# Substitutions in a nanobody loop and its neighbours against a DUF669 domain-containing protein

The surface that the binder covers on the bacterial DUF669 domain-containing protein is mixed in character. Small greasy patches, formed by isoleucine, alanine and phenylalanine side chains, lie among lysines, arginines and a few acidic residues, and several stretches of exposed backbone offer hydrogen bonds. The binder is a nanobody, and its long third loop (CDR3) supplies most of the contact. Structures and outcomes alike are computed: every verdict on binding below is a prediction drawn from a modelled interface, not a measurement.

Target sequence: MNVRAVFPSPWISCDDLGNRKFELVIKAVTVEQVHDRQTNQKVNKMVVSFAEAKKRFIVNKTQAFALAALCGSDETEQWIGKRIALRAGKAHNGKPTIVVEAAAVQAPAVHLDNGESAQ

Starting binder sequence: QVQLVESGGGLVQTGGSLRLSCAASGRTFSRYDMGWFRQAPGKEREFVSSIDWSGGDTFYANSVKGRFTISRDNAKNTVYLQMNSLKAEDTAVYYCAALTSPLLLPIRRSAYDYWGQGTQVTVSS

In silico complex, binder last:
């Protein structure tokens, strides 16, 4: 039994990405309180959700600036509908990190109503 | 690699029932989320139902909710779709599909990595 499969996380991890590059359309950008295990406190984090994904992305400062550059604006409202790519990579300290990259093809703005499903 | 083979399709009258099976070959079936899609002539392939690797989470298109039930038997590497109260609008080729990513939404056709060849379901009035 895989321990992580028993206790699923709502947050995208490098394990979720594996060796693949995922091109995803930004659906929403919010600031949310999340539990920080190291401090045992709730902290505010920037969170990005995607039209194609069932998990959400907690964004650190480096990733936020990469998103701004890729989306062409520091205003997060302008990120909605943009296609970006996520992959697993390494930070300067060698630890796993999610790398935000340009998508191969930018999709037009997407209506984010998924229609008929239980989500 | 996985191969998916659907069976159980056929001709049935309106109001009738059919049970589709999808037999999976290859390793690690128990790690895949599984889905059913259908395609009527002249239409795009549409989502019908999905079930996660554990069998704990199921999803249904609104058009089939309450009439269709998805299930899986990981010991037999098989996914089932029980279709009750069939309507003419359910006539289509039904496809089984496997989703390997823990990230992607199962309602999206593009999320699925492996597909079966399909089985015809025809509902006559």
């Amino acid at each position: 039994m895989n321990v992580r499969a028993v206790f699923p996380s709502p947050w995208i991890s490098c394990d979720d990405l594996g060796n693949r590059k995922f091109e995803l359309v930004i659906k929403a950008v919010t600031v949310e309180q999340v539990h920080d295990r190291q401090t045992n406190q709730k902290v505010n984090k920037m969170v990005v959700s995607f039209a194609e994904a069932k998990k959400r992305f907690i964004v650190n400062k480096t990733q936020a600036f990469a998103l701004a550059a890729l989306c062409g604006s520091d205003e997060t409202e302008q990120w909605i509908g943009k296609r970006i790519a996520l992959r697993a990579g390494k930070a300067h300290n060698g630890k796993p990190t999610i790398v935000v990259e340009a998508a191969a093809v930018q999709a037009p703005a997407v209506h984010l109503d998924n229609g008929e499903s239980a989500q | 690699q996985v191969q998916l083979v659907e069976s159980g399709g056929g001709l049935v009258q309106t109001g009738g029932s059919l049970r589709l099976s999808c037999a999976a070959s290859g390793r690690t079936f128990s790690r895949y989320d599984m889905g059913w899609f259908r395609q009527a002539p002249g239409k795009e392939r549409e989502f019908v139902s999905s079930i996660d690797w554990s069998g704990g989470d199921t999803f249904y298109a609104n058009s089939v909710k309450g009439r269709f039930t998805i299930s899986r038997d990981n010991a037999k590497n098989t996914v089932y779709l029980q279709m009750n109260s069939l309507k003419a609008e359910d006539t289509a080729v039904y496809y089984c599909a496997a989703l390997t990513s823990p990230l992607l939404l199962p309602i999206r056709r593009s999320a699925y990595d492996y597909w079966g060849q399909g089985t015809q379901v025809t509902v006559s009035s």

In the starting model, binder D33 (CDR1) forms a salt bridge with target K54, and binder W53 (CDR2) packs on target A5. In CDR3, L103 reaches target I12, F22 and A53, L104 lies against F22 and E52, and L105 covers E52, A53 and K54. L103 and L105 also pair backbone to backbone with K54 and E52, respectively. Each variant below is compared with the parent sequence, the best design at that point.

## 1. T100N + P106Y + I107F

All three substitutions fall in CDR3. In the parent sequence, T100 only grazes target R20, P106 has no steady partner, and I107 packs on target N114. The variant introduces one polar side chain and two large aromatic ones.

Once T100N + P106Y + I107F is in the sequence, affinity is predicted to be far lower, and the parent sequence stays. The model settles on no reliable arrangement, so no new contacts can be read. The added aromatic bulk may be hard to accommodate, but the three changes cannot be separated here.

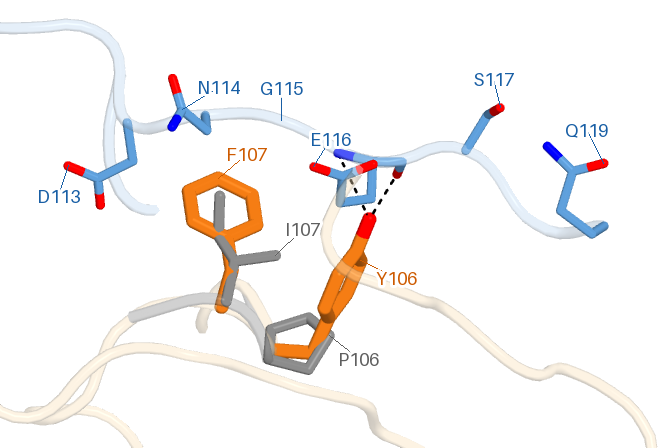
Close-up of I107F and P106Y, with target residues including N114, G115 and Q119; old side chains are gray, new ones orange and the target's residues blue. These views use one predicted model apiece and draw its polar contacts as dashes; the text counts only contacts that most of the models share.

## 2. F59N + P102Y + R108K

F59, in CDR2, touches nothing steadily on the target. P102 packs on target D16, and the side chain of R108 hydrogen-bonds to the backbone of target A51; both are in CDR3.

Applied to the parent sequence, F59N + P102Y + R108K is predicted to be about neutral for binding, and it is not carried forward. Y102 gains a hydrogen bond to target N2 and packs on N2 and R4, while W53 adds contact with M1. Against this, K108 makes only glancing contact and the D33–K54 salt bridge disappears. N59 remains without a partner. Gains and losses plausibly offset one another.

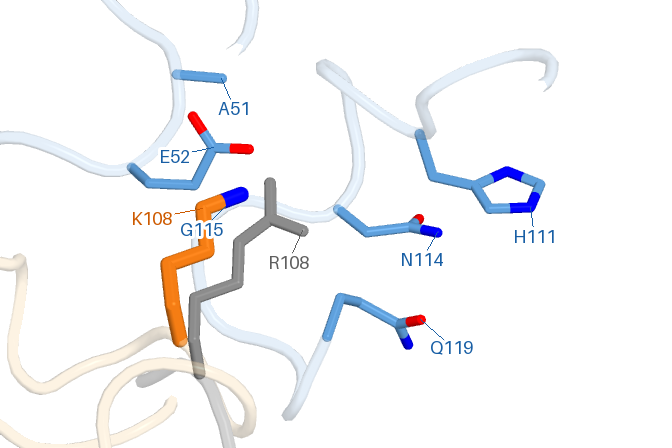
Close-up of R108K, with target residues including A51, E52 and N114.

## 3. P102L + I107F + D113H

This CDR3 variant replaces P102, which packs on target D16, I107, which packs on target N114, and D113, which comes only marginally near target R20. The last substitution removes a negative charge close to a positive one.

Assuming the binder acquires P102L + I107F + D113H, the complex with the target is expected to be much less stable, and the parent sequence stays. Again no dependable placement emerges, so the contacts offer no explanation. I107F also occurs in the first variant, which makes it a suspect, though neither variant isolates it.

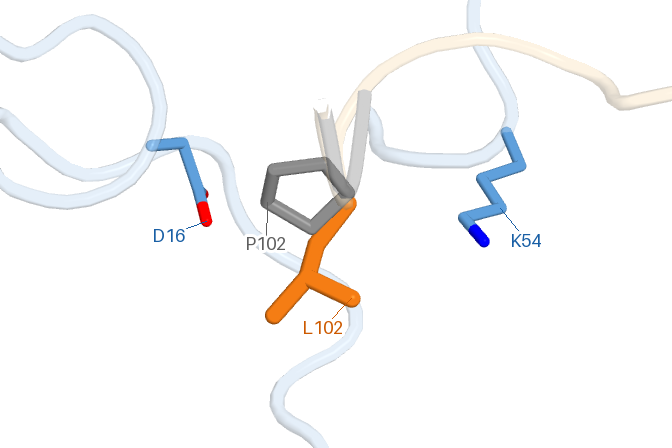
Close-up of P102L, with target residues D16 and K54.

## 4. R31N + W53F + I107N

One substitution falls in each loop. R31 (CDR1) has no steady target contact, W53 (CDR2) packs on target A5, and I107 (CDR3) packs on target N114. The variant trades a charge for an amide, a large aromatic for a smaller one, and a greasy side chain for a polar one.

Once R31N + W53F + I107N is in the sequence, affinity is predicted to be higher, and this variant becomes the parent sequence. The binding pose shifts. The backbone of N31 now hydrogen-bonds to target R4, F53 packs on N2 as well as A5, and N107 has no steady partner. The smaller aromatic may fit better beside N2 and A5, but the gain belongs to the set.

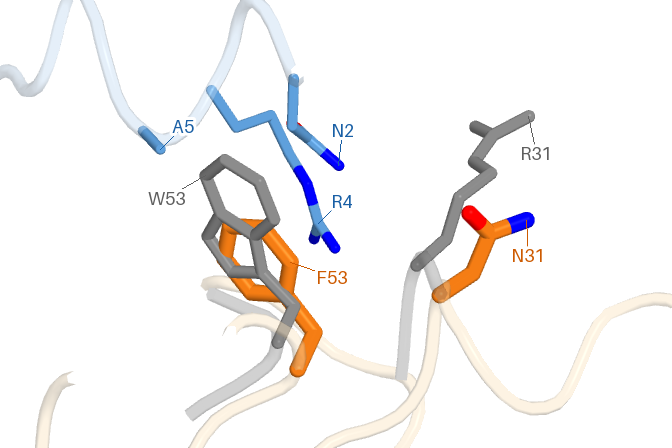
Close-up of W53F and R31N, with target residues N2, R4 and A5.

## 5. L103N

L103 sits in the middle of CDR3. Its side chain packs on target I12, F22 and A53, while its backbone pairs with that of K54. Asparagine is of similar size but polar.

Applied to the parent sequence, L103N is predicted to disfavor binding strongly, and it is not carried forward. The model no longer finds a trustworthy pose. The likely reason is polarity: an amide is poorly suited to a pocket lined by I12, F22 and A53.

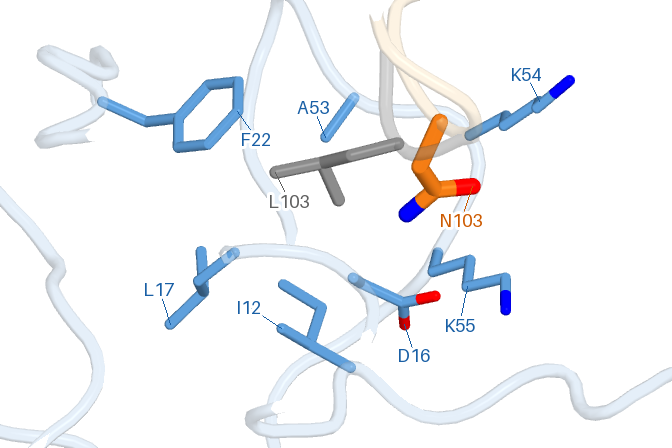
Close-up of L103N, with the variant laid onto the earlier design's pose and target residues including I12, F22 and A53.

## 6. L104I

L104, the next residue in CDR3, packs on target F22 and E52. Isoleucine has the same number of carbons and is just as greasy; only the branching differs.

Assuming the binder acquires L104I, the complex with the target is expected to be much less stable, and the parent sequence stays. The pose shifts, and I104 keeps F22 but loses E52. S101 gains a backbone hydrogen bond to K54 yet leaves F22, R108 leaves A51, and the salt bridge between binder D113 and target R20 is lost. Since greasiness barely changes, side-chain shape is the likelier cause.

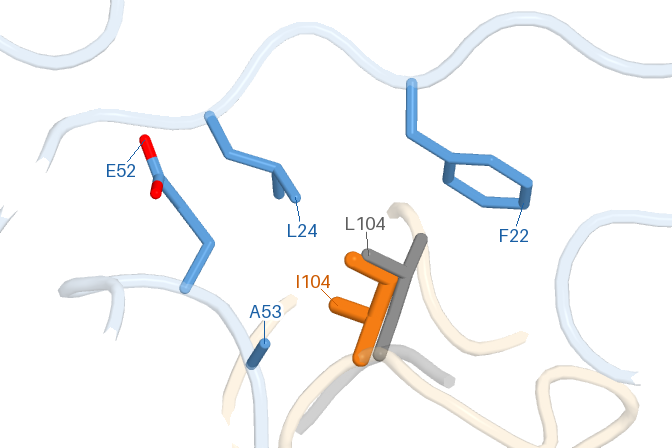
Close-up of L104I, with target residues F22, L24, E52 and A53.

## 7. N31R

This substitution restores the arginine of the starting sequence in CDR1. In the parent sequence, the backbone of N31 hydrogen-bonds to target R4.

Once N31R is in the sequence, affinity is predicted to be essentially unchanged, and the parent sequence keeps N31. R31 loses the hydrogen bond and finds no steady replacement. That single bond therefore seems to contribute little, and R31N alone is unlikely to account for the earlier gain.

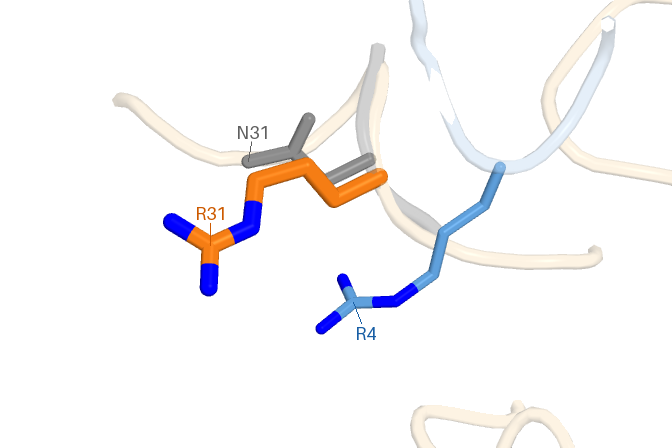
Close-up of N31R, with target residue R4.

## 8. L105K

L105, in CDR3, packs on target E52, A53 and K54, and its backbone pairs with that of E52. Lysine replaces a greasy side chain with a long, positively charged one, on a surface that already carries lysines.

Applied to the parent sequence, L105K is predicted to favor binding, and it is carried forward. The pose shifts, but K105 keeps the backbone pairing and the packing, extends the packing to A51, and adds a side-chain hydrogen bond to the backbone of A51. It also lies near target K27, a like charge. The new hydrogen bond probably outweighs that repulsion.

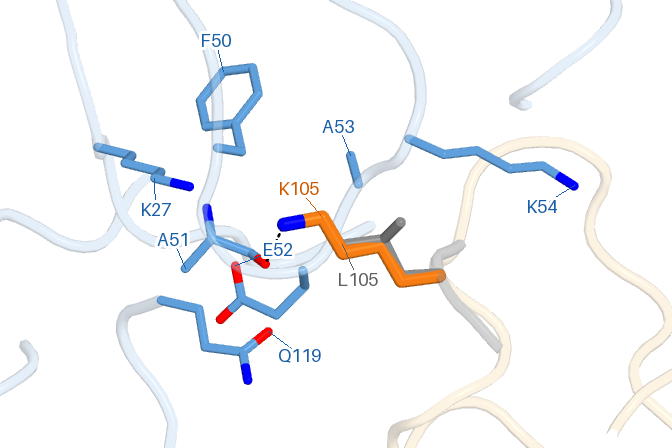
Close-up of L105K, with target residues including K27, A51, E52, A53 and K54.

## 9. D33M

D33, in CDR1, holds target K54 through a salt bridge. Methionine offers length and greasiness but no charge.

Assuming the binder acquires D33M, the complex with the target is expected to be less stable, and the parent sequence stays. M33 merely brushes K54, and F53 loses its packing on N2 and R4. The loss of an opposite charge facing K54 is the simplest explanation.

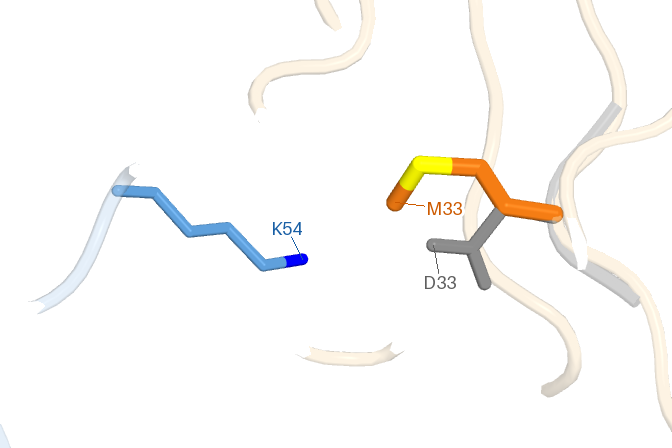
Close-up of D33M, with the old binder laid onto the new pose and target residue K54.

## 10. S101E + P102D + N107T

In CDR3, S101 packs on target F22, P102 packs on target D16, and N107 has no steady contact. The variant places two acidic residues near a surface rich in lysine and arginine, but also near D16.

Once S101E + P102D + N107T is in the sequence, affinity is predicted to be far lower, and the parent sequence stays. D102 does form salt bridges with R4, K54 and K55, and N31 gains a hydrogen bond to N2. However, D102 also sits close to D16, E101 only skims R20, and T107 touches nothing steadily. The pose shifts, D33 loses its salt bridge with K54, and K105 loses its packing on A51. The new charge pairs may come at the expense of established contacts.

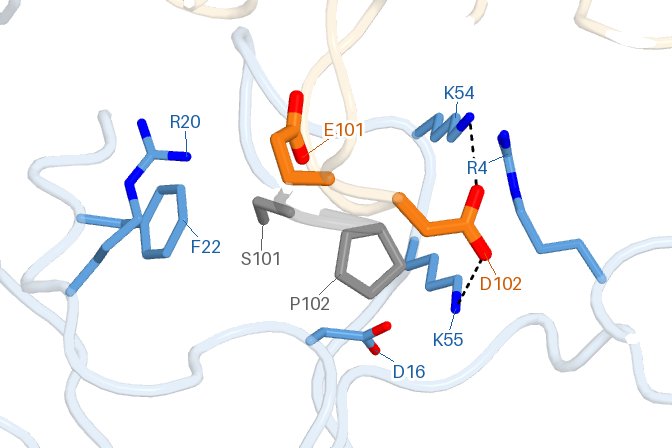
Close-up of P102D and S101E, with target residues including R4, D16, K54 and K55.

## 11. D33E + L104I + D113E

D33 (CDR1) is salt-bridged to target K54, L104 (CDR3) packs on target F22 and E52, and D113 (CDR3) is salt-bridged to target R20. Both acidic substitutions keep the charge and lengthen the side chain.

Applied to the parent sequence, D33E + L104I + D113E is predicted to disfavor binding strongly, and it is not carried forward. The pose shifts. E33 hardly meets K54, E113 has no steady contact, and I104 retains only F22. F53 leaves N2 and R4, and S101 leaves F22. L104I, costly alone in an earlier parent sequence, may explain much of this; the share of the glutamates is unresolved.

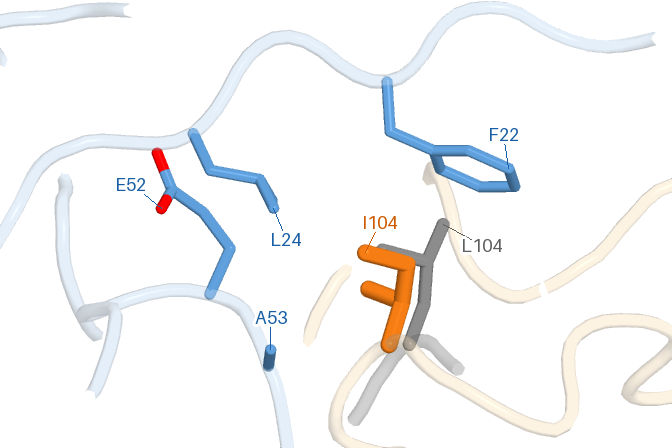
Close-up of L104I, with target residues F22, L24, E52 and A53.

## 12. G56S

G56 lies in CDR2 and has no steady contact with the target. Serine adds a small polar side chain.

Assuming the binder acquires G56S, the complex with the target is expected to be about as stable as before, and the parent sequence stays. S56 has no steady contact either, which fits a position away from the interface.

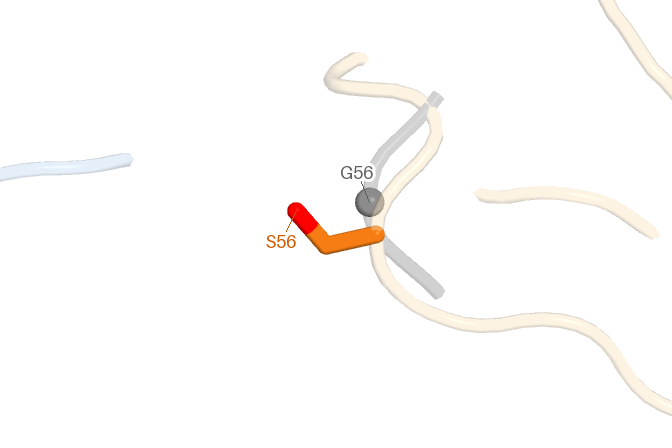
Close-up of G56S, with no target residue close enough to be drawn.

## 13. R108L

R108, in CDR3, hydrogen-bonds through its side chain to the backbone of target A51 and packs on target E52. Leucine can pack but cannot form that bond.

Once R108L is in the sequence, affinity is predicted to be about unchanged, and the parent sequence keeps R108. L108 still packs on E52, so this remaining contact may be enough at the position.

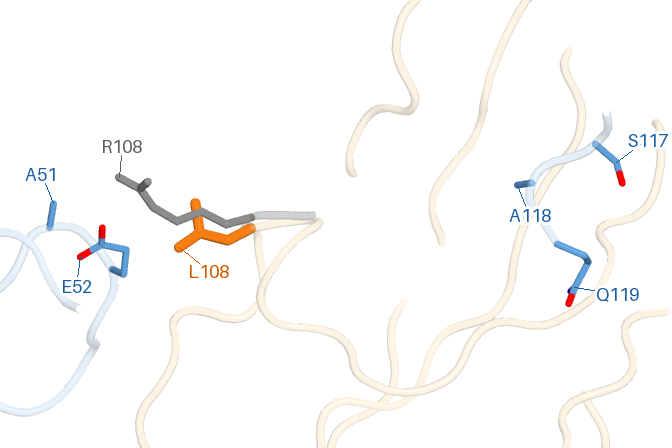
Close-up of R108L, with target residues including A51, E52 and Q119.

## 14. L104F

L104 again packs on target F22 and E52. Phenylalanine is larger, flat and aromatic, and might be imagined to stack against F22.

Applied to the parent sequence, L104F is predicted to disfavor binding strongly, and it is not carried forward. No pose can be relied upon, so the contacts are silent. The ring is probably too bulky for the space that leucine fills.

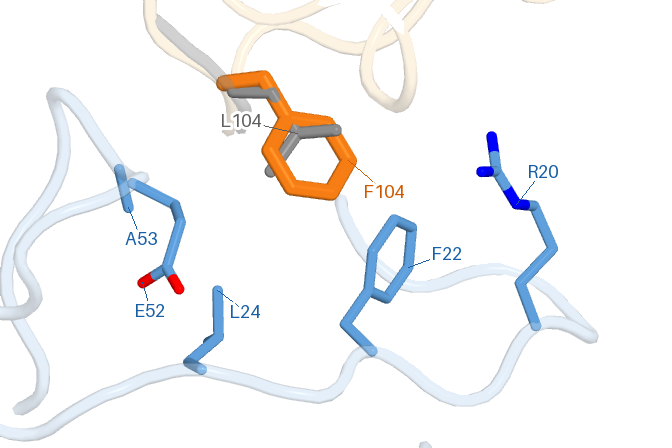
Close-up of L104F, with target residues including F22, L24, E52 and A53.

## 15. P106G

P106, in CDR3, has no steady target contact. Glycine removes the proline ring and leaves no side chain at all.

Assuming the binder acquires P106G, the complex with the target is expected to be more stable, and this variant becomes the parent sequence. G106 touches nothing steadily either, so direct contacts do not explain the gain. An effect on the loop's flexibility is possible but not shown.

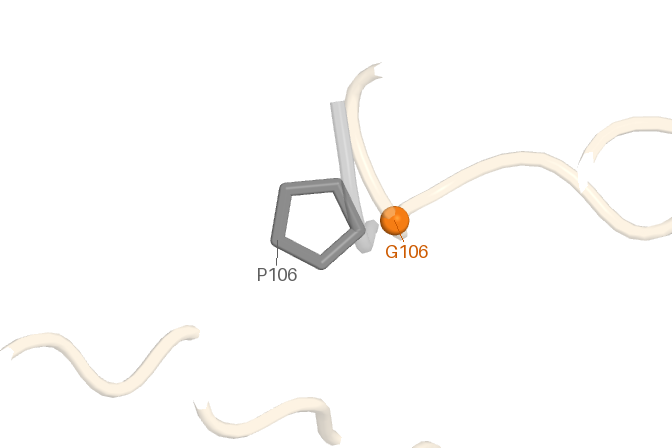
Close-up of P106G, with no target residue close enough to be drawn.

## The best design and what the target wants

The best design overall is this last variant, which carries R31N, W53F, L105K, P106G and I107N. It is predicted to bind far better than the starting sequence, with a confidently modelled interface.

Final binder sequence: QVQLVESGGGLVQTGGSLRLSCAASGRTFSNYDMGWFRQAPGKEREFVSSIDFSGGDTFYANSVKGRFTISRDNAKNTVYLQMNSLKAEDTAVYYCAALTSPLLKGNRRSAYDYWGQGTQVTVSS

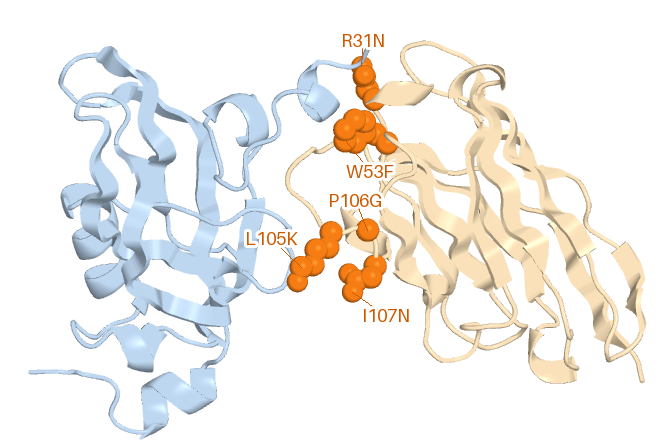
The whole final complex, with the target in pale blue, the binder in pale orange and the side chains that differ from the start as orange spheres.

The predictions favor a greasy CDR3 core. Position 103 needs leucine against target I12, F22 and A53, and polar asparagine is to be avoided. Position 104 needs leucine specifically, since both isoleucine and phenylalanine fail there. Position 105 does better with lysine, which reaches the backbone of A51 while still covering E52, A53 and K54.

Around this core, aspartate at 33 suits K54, and methionine is worse; glutamate is tested only in company. Phenylalanine at 53 fits beside N2, R4 and A5, although its benefit is never isolated from that of its partners. At 102, proline on D16 remains the safe choice: tyrosine appears in a neutral set, leucine and aspartate in poor ones. Positions 31 and 108 tolerate change, and 56 accepts serine. Glycine at 106 helps for reasons the contacts do not reveal, and asparagine at 107 belongs to a successful set, whereas phenylalanine there appears only in failing ones.

The broader lesson is that the predictions favor keeping the leucine core and the charge pair with K54 intact, and adding polar reach only where it preserves existing contacts. New salt bridges do not guarantee a better complex.